User: What is the target, and where does the nanobody sit on it?

Model: It is a RidA family protein. The site spans a helical face and neighboring loops, mixing hydrophobic patches with charged side chains. Every structure and binding outcome here comes from computation, with nothing measured.

User: These are the sequences, with the nanobody numbered sequentially along its chain.

Target: MKALAPQSIAAPFGHYSHGIAAGPVVVTSGQLALCPDGSIPEGVEAQADFVFAALRAILAEDGLDFSDVLRFSSFVTRREDMKGYMAARDRACAGLAVKPASTLMIVSGFTRPEFLVEIEALALRRG

Starting nanobody: QVQLVESGGGLVQPGRSLRLSCAASGYDIKYELMAWYRQAPGKQRELVASILSERTIYYADSVKGRFTISRDNGKNTVYLQMNSLKPEDTAVYYCNVVGFKYWGQGTQVTVSS

Co-folded model of the target and the binder:
């Protein structure tokens, strides 16, 4: 197995990897919108845009992009934030011939109250 | 067809300023985390600054306080204002969407007396 560790996003908080590649399968940890300097973007849409960028960086460590993603699993903390999340997701996927499968759930929260969204990806190296 | 074209580099003396531009075409960058990177000869490409919005900006420690990243979404363009340039800033500078695989030709910045 190979750990994926892009320089453009904050280091993991502990003993886990941002991404793991094993054979054709690549998975990411859930990503939160924590900038390398410790700041957090304001609002769910800005956070989701950041998180999608972090997911791109993780996948790129193994040569993949969003066309290789099978599923985004996404979690928001408030029902009213679903619309802002969906705007970011739709932009991130707009250029894809085949859109990934999608799960969106409302959860009670994440590790810090400022985080409004968390997203993970399951990808498959093809060919 | 996505194209990212860097410009504004040049040869300058230490202490001077340059402003780099990154014009994107074929892709609307206003929703993306945009970044400037640089690569000196024999070194790995390194992140210099990134911007998602005016409130979400990152700078590498080596450039903090001297460089300013900004964007003009109406022109689909990202800028890097580089003040108080040092010889250590000599590199080819590239812009990209964070995580994208493709790279432009970059723009050379040379700081020397």
């Amino acid at each position: 197995m190979k750990a994926l560790a892009p320089q453009s996003i904050a280091a993991p908080f502990g003993h886990y990897s941002h991404g793991i590649a094993a054979g054709p399968v690549v998975v990411t940890s859930g990503q939160l919108a924590l900038c390398p300097d410790g700041s957090i973007p304001e609002g769910v849409e800005a956070q989701a845009d950041f998180v999608f960028a972090a997911l791109r960086a993780i996948l790129a460590e193994d040569g993949l992009d969003f066309s290789d993603v099978l599923r985004f699993s996404s979690f928001v903390t408030r029902r009213e934030d679903m619309k802002g999340y969906m705007a970011a997701r739709d932009r991130a996927c707009a250029g894809l011939a085949v859109k990934p499968a999608s799960t969106l759930m409302i959860v009670s929260g994440f590790t810090r109250p400022e985080f409004l969204v968390e997203i993970e990806a399951l990808a498959l190296r093809r060919g | 067809q996505v194209q990212l074209v860097e410009s504004g580099g040049g040869l300058v003396q230490p202490g001077r300023s340059l402003r780099l531009s990154c014009a994107a075409s074929g892709y609307d960058i206003k929703y993306e985390l945009m970044a400037w990177y640089r690569q000196a000869p024999g070194k790995q490409r390194e992140l210099v600054a990134s911007i998602l919005s005016e409130r979400t900006i990152y700078y590498a420690d080596s450039v903090k306080g001297r460089f300013t990243i900004s964007r003009d979404n109406g022109k689909n363009t990202v800028y890097l204002q580089m003040n108080s340039l040092k010889p250590e800033d000599t590199a080819v500078y590239y812009c990209n969407v964070v995580g994208f695989k493709y790279w432009g030709q970059g723009t050379q910045v040379t700081v020397s007396s």

What happens with Y31R, R55Y and G99F together in the binder?

Model: This mutant is disfavored by the calculation and has no reliable pose. In the starting design, Y31 in CDR1 rests against target R91, R55 in CDR2 forms a salt bridge with target E42, and G99 in CDR3 skims the target helix. Charge repulsion, a lost ion pair or crowding could each contribute. The starting design remains the current lead.

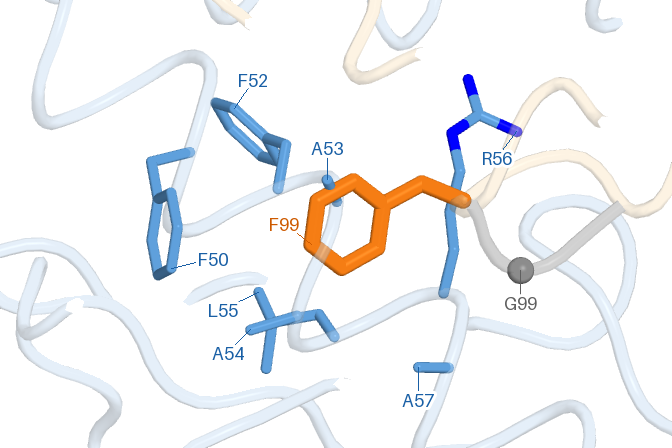
G99F, overlaid on the earlier pose near target A53, R56 and A57, with the old side chain gray, the new one orange and target residues blue. In every panel, a dashed line is a polar contact in that particular model; a bond that most other predictions lack is treated as absent in the text.

User: What about E32D, L33M and K101R?

Model: Predicted affinity is much higher, and all three carry forward into the current lead. In CDR1, E32 hardly reaches target R56, whereas D32 forms a salt bridge with it. Binder position 33 leaves target F50 and A53 for S8. In CDR3, R101 keeps lysine's hydrogen bond to the target G63 backbone and salt bridge to D65, and adds a bridge to D68. Better charge pairing is a plausible cause, but the pose also shifts, taking binder R55 away from target E42, so no single change gets the credit.

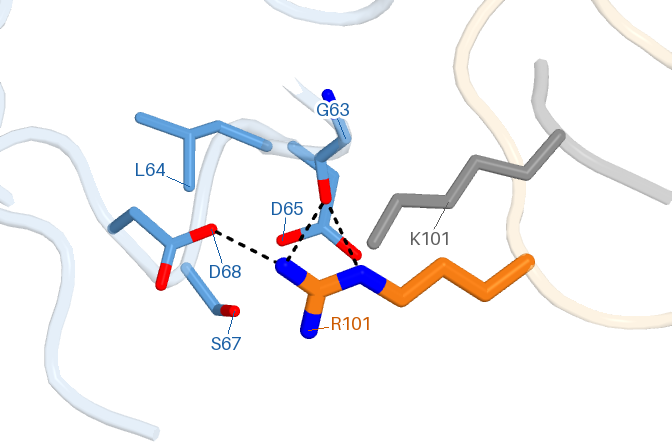
K101R beside target G63, D65 and D68.

User: How does R55H fare?

Model: It is predicted to bind better and becomes the current lead. In the shifted pose, binder R55 simply lies against target C35. Histidine keeps that contact, packs against D37, and hydrogen bonds to D37 and S39. Its compact polar ring seems to fit this target loop better than a long, flexible arginine.

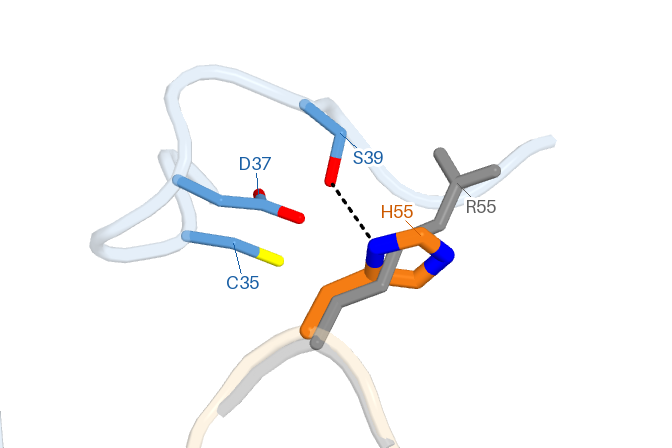
R55H with target C35, D37 and S39.

User: And Y58Q, also in CDR2?

Model: The modelled interface deteriorates sharply, so the lead keeps Y58. Tyrosine lies against target Q7 and S8 and hydrogen bonds to Q7. Glutamine touches S8 and P36 but loses Q7, while binder H55 stops packing against target D37. The loss could reflect the missing ring, the missing hydrogen bond or both.

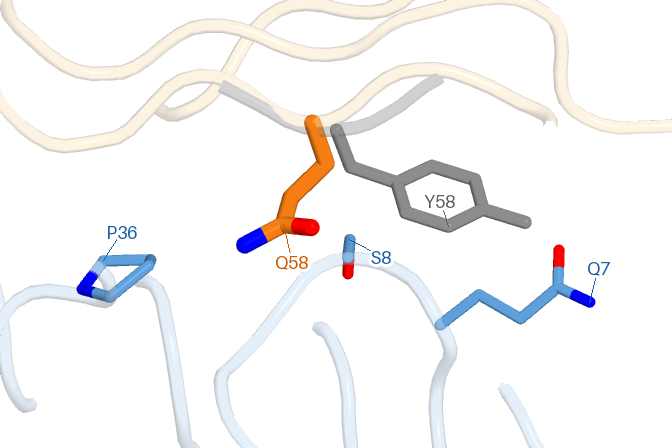
Y58Q among target Q7, S8 and P36.

User: What does F100D do in CDR3?

Model: It is predicted to destabilize the complex greatly, and F100 stays. Phenylalanine packs against target R56, whereas aspartate finds no lasting partner, and binder R101 also loses its packing on target D65. An acid near an arginine may look attractive, but this position appears to need a broad surface for the arginine to lie against.

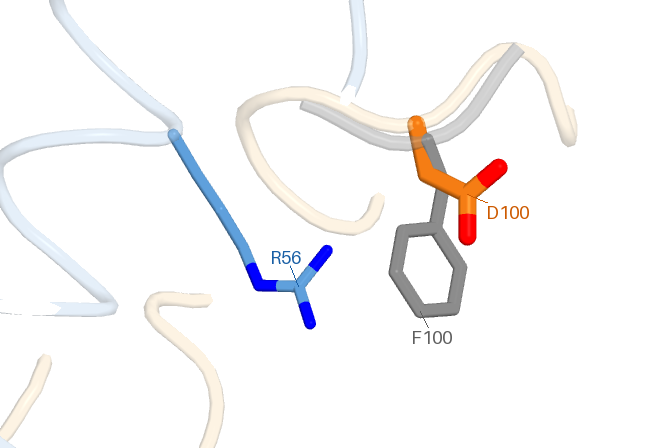
F100D near target R56.

User: What is the outcome for L52E in CDR2?

Model: Predicted affinity is far lower, and the change is dropped. Binder L52 sits on target F50 and A53, a nonpolar patch on the helix. With glutamate, the calculation cannot settle on a pose. Burying a charge against those side chains would probably cost hydration and offer little in return.

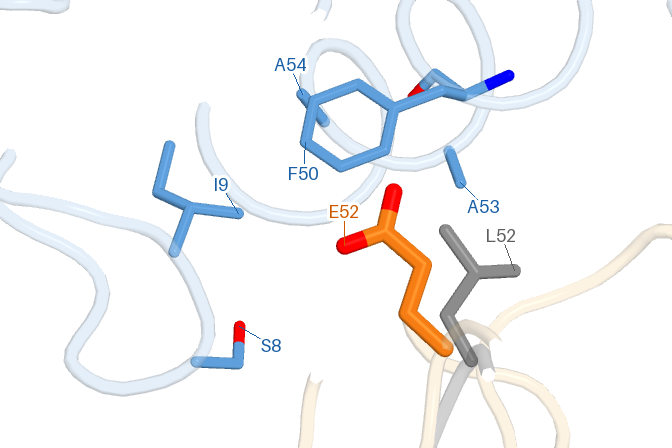
L52E, overlaid on the earlier pose beside target F50 and A53.

User: Back at binder position 58, what about Y58F?

Model: Predicted binding is essentially unchanged, and the lead retains tyrosine. Phenylalanine gives up the hydrogen bond to target Q7 but still packs against Q7 and S8. Taken with the glutamine mutant, this suggests that the ring matters more than the hydroxyl.

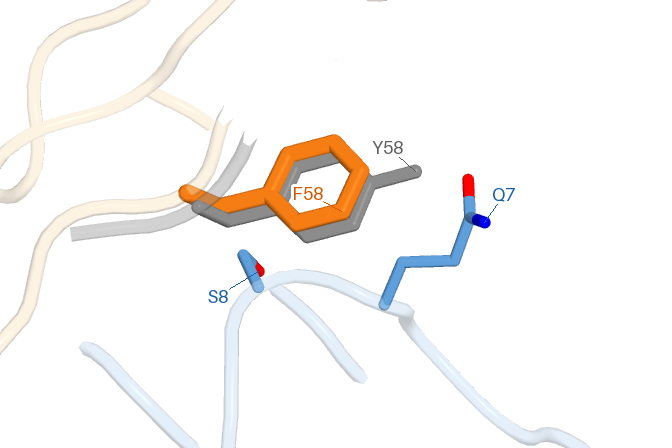
Y58F alongside target Q7 and S8.

User: How does the calculation treat Y27W in CDR1?

Model: It is indifferent, so Y27 stays. Tyrosine only grazes target R56, and tryptophan brushes R56, R91 and A94 without packing firmly on any. The position seems too peripheral for a larger ring to help.

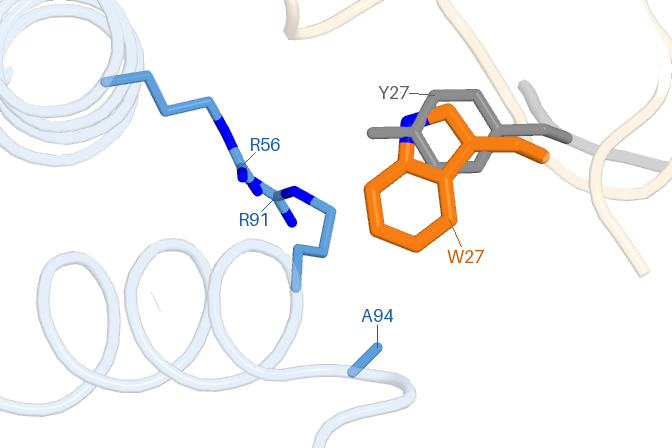
Y27W near target R56, R91 and A94.

User: What happens with Y58T?

Model: This mutant is strongly disfavored by the calculation and is set aside. Threonine still touches target S8, but loses tyrosine's packing and hydrogen bond with Q7. A hydroxyl on a short side chain apparently cannot replace the reach of an aromatic ring.

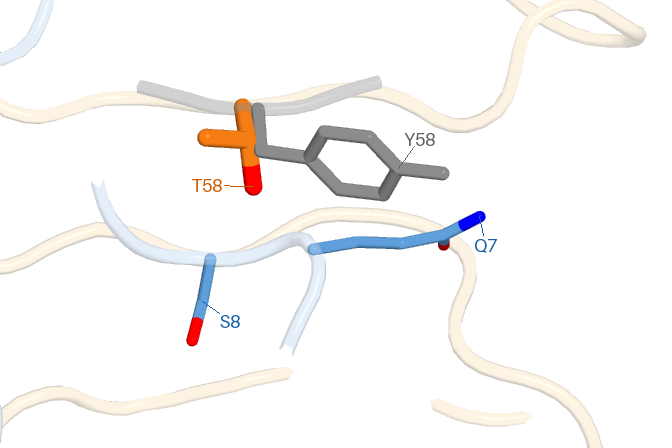
Y58T next to target Q7 and S8.

User: And L52Y?

Model: The modelled interface improves, making this the current lead. Tyrosine preserves leucine's packing on target F50 and A53 and adds a hydrogen bond to the F50 backbone, although binder Y58 loses its contact with target S8. The likely advantage is that the ring covers the nonpolar patch while the hydroxyl finds a polar partner.

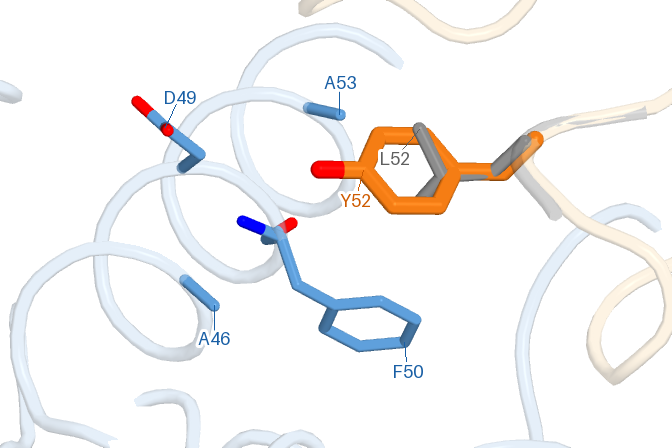
L52Y with target A46, D49, F50 and A53.

User: From there, what does Y52N do?

Model: It is predicted to bind much worse, so Y52 is kept. No dependable pose emerges to replace tyrosine's packing on target F50 and A53 and its backbone hydrogen bond. Asparagine can form hydrogen bonds, but is probably too small and polar to cover the patch.

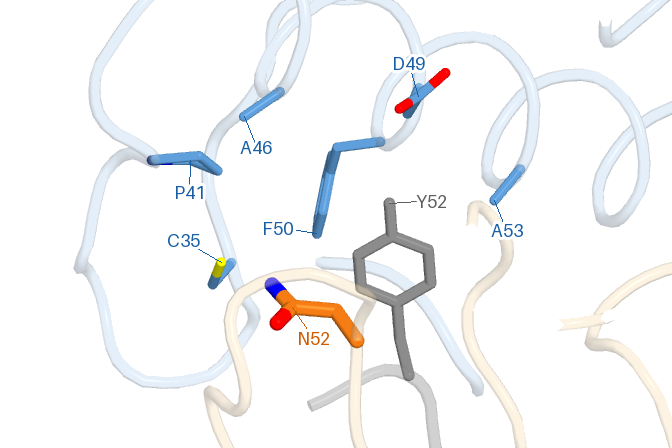
Y52N near target D49, F50 and A53.

User: What about H55I?

Model: Predicted affinity falls steeply, and the lead holds on to H55. Isoleucine still packs against target D37, but loses the C35 contact and cannot make histidine's side-chain hydrogen bonds to D37 and S39. Binder Y58 regains target S8, while binder T56 leaves target F50. Nonpolar bulk seems a poor substitute for histidine's polar fit.

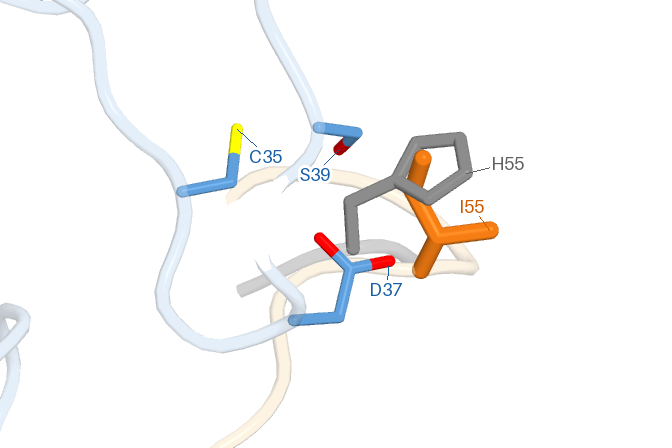
H55I beside target C35, D37 and S39.

User: How do Y27D, M33W and H55Y fare together?

Model: The calculation heavily disfavors them, and none is retained. In the lead, binder Y27 skims target R56, M33 rests on target S8, and H55 hydrogen bonds to target D37 and S39. The mutant has no trustworthy pose. Larger rings at binder positions 33 and 55 might crowd the interface, but the effects cannot be separated.

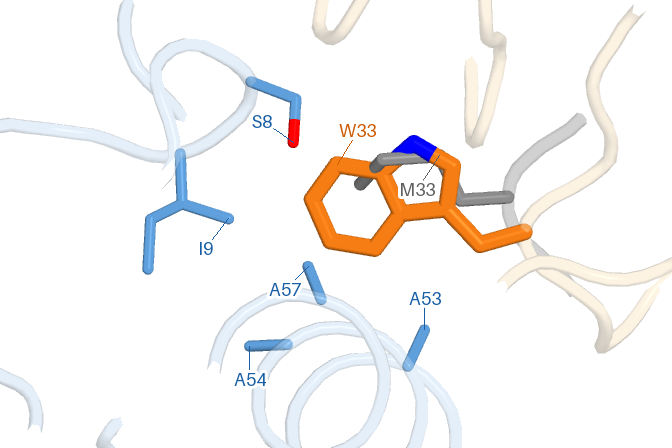
M33W near target S8, I9, A53 and A57.

User: What follows from G99P in CDR3?

Model: It is predicted to destabilize the complex severely, leaving G99 in place. Glycine makes only glancing contact with target R56, A60, L64 and D65, and proline yields no convincing pose. Such light contacts do not explain the loss. Proline may restrict the backbone that positions binder F100 and R101.

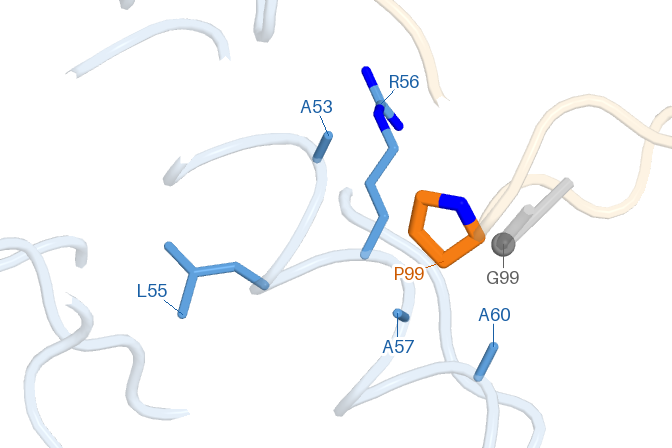
G99P, overlaid on the earlier pose near target R56, A57 and A60.

User: And the combination of H55L, Y58T and R101Y?

Model: Predicted binding is far worse, with no reliable pose, so the lead stands. The changes remove the binder side chains that hydrogen bond to target D37 and S39, lie against target Q7, and pair with target D65 and D68. Y58T is strongly disfavored alone in an earlier lead and may contribute here, but each change's share is unknown.

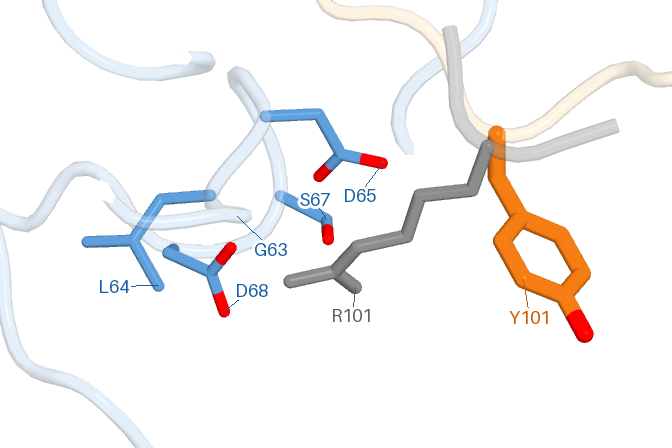
R101Y, overlaid on the earlier pose beside target G63, D65 and D68.

User: What does R101V do alone?

Model: The modelled interface deteriorates, and R101 stays. Arginine hydrogen bonds to the target G63 backbone and forms salt bridges with D65 and D68, whereas valine just brushes D65. This acidic patch appears to reward both length and positive charge.

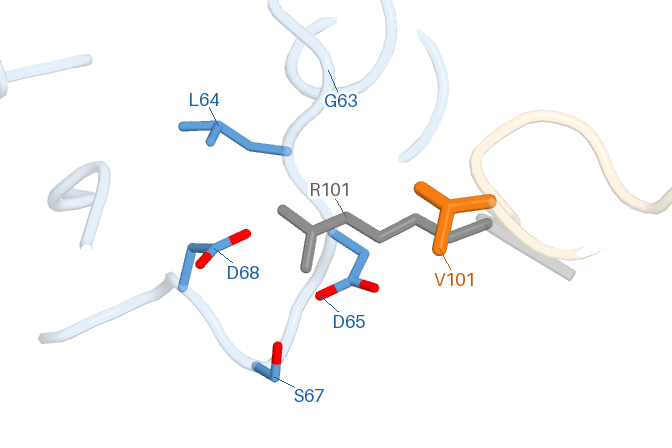
R101V with target G63, D65 and D68.

User: What about Y52T?

Model: Predicted affinity is much lower, and the change is not adopted. Tyrosine packs on target F50 and A53 and bonds to the F50 backbone, while threonine gives no well-defined pose. As with glutamate and asparagine, the likely problem is too little hydrophobic surface, which leucine and tyrosine both supply.

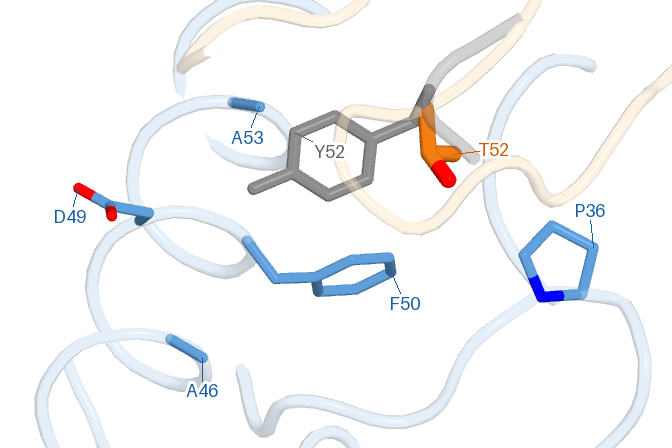
Y52T near target D49, F50 and A53.

User: Which design comes out best overall?

Model: The one carrying E32D, L33M, L52Y, R55H and K101R. It is predicted to bind far better than the starting nanobody, and its interface is modelled with confidence.

Final nanobody: QVQLVESGGGLVQPGRSLRLSCAASGYDIKYDMMAWYRQAPGKQRELVASIYSEHTIYYADSVKGRFTISRDNGKNTVYLQMNSLKPEDTAVYYCNVVGFRYWGQGTQVTVSS

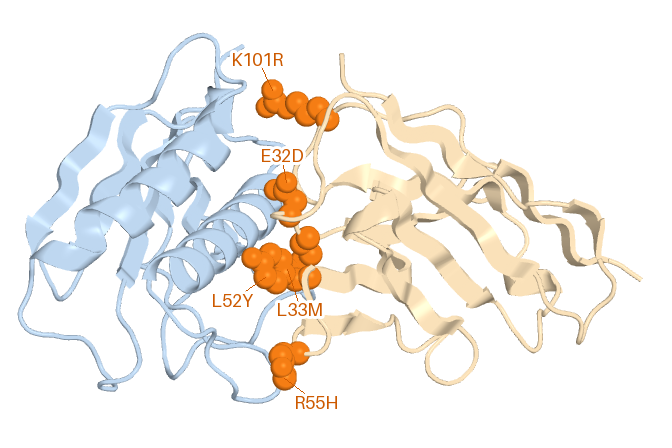
The whole final complex, with the target pale blue, the binder pale orange and side chains that differ from the start as orange spheres.

User: So what does this target want from a binder?

Model: The predictions favor aromatic packing combined with well-placed polar groups. Binder position 52 needs a large hydrophobic side chain over target F50 and A53, with tyrosine the best of those tried. Position 58 needs a ring against target Q7, and either tyrosine or phenylalanine serves. At position 100, phenylalanine against target R56 is favored over aspartate.

Among the polar contacts, histidine at binder position 55 suits target D37 and S39, and arginine at 101 suits target G63, D65 and D68. Binder D32 pairs with target R56 and M33 rests on target S8, though their individual value is unresolved.

The calculation disfavors small polar or acidic residues at binder position 52, glutamine or threonine at 58, isoleucine at 55, proline at 99 and valine at 101. Enlarging the ring at peripheral position 27 brings no predicted gain.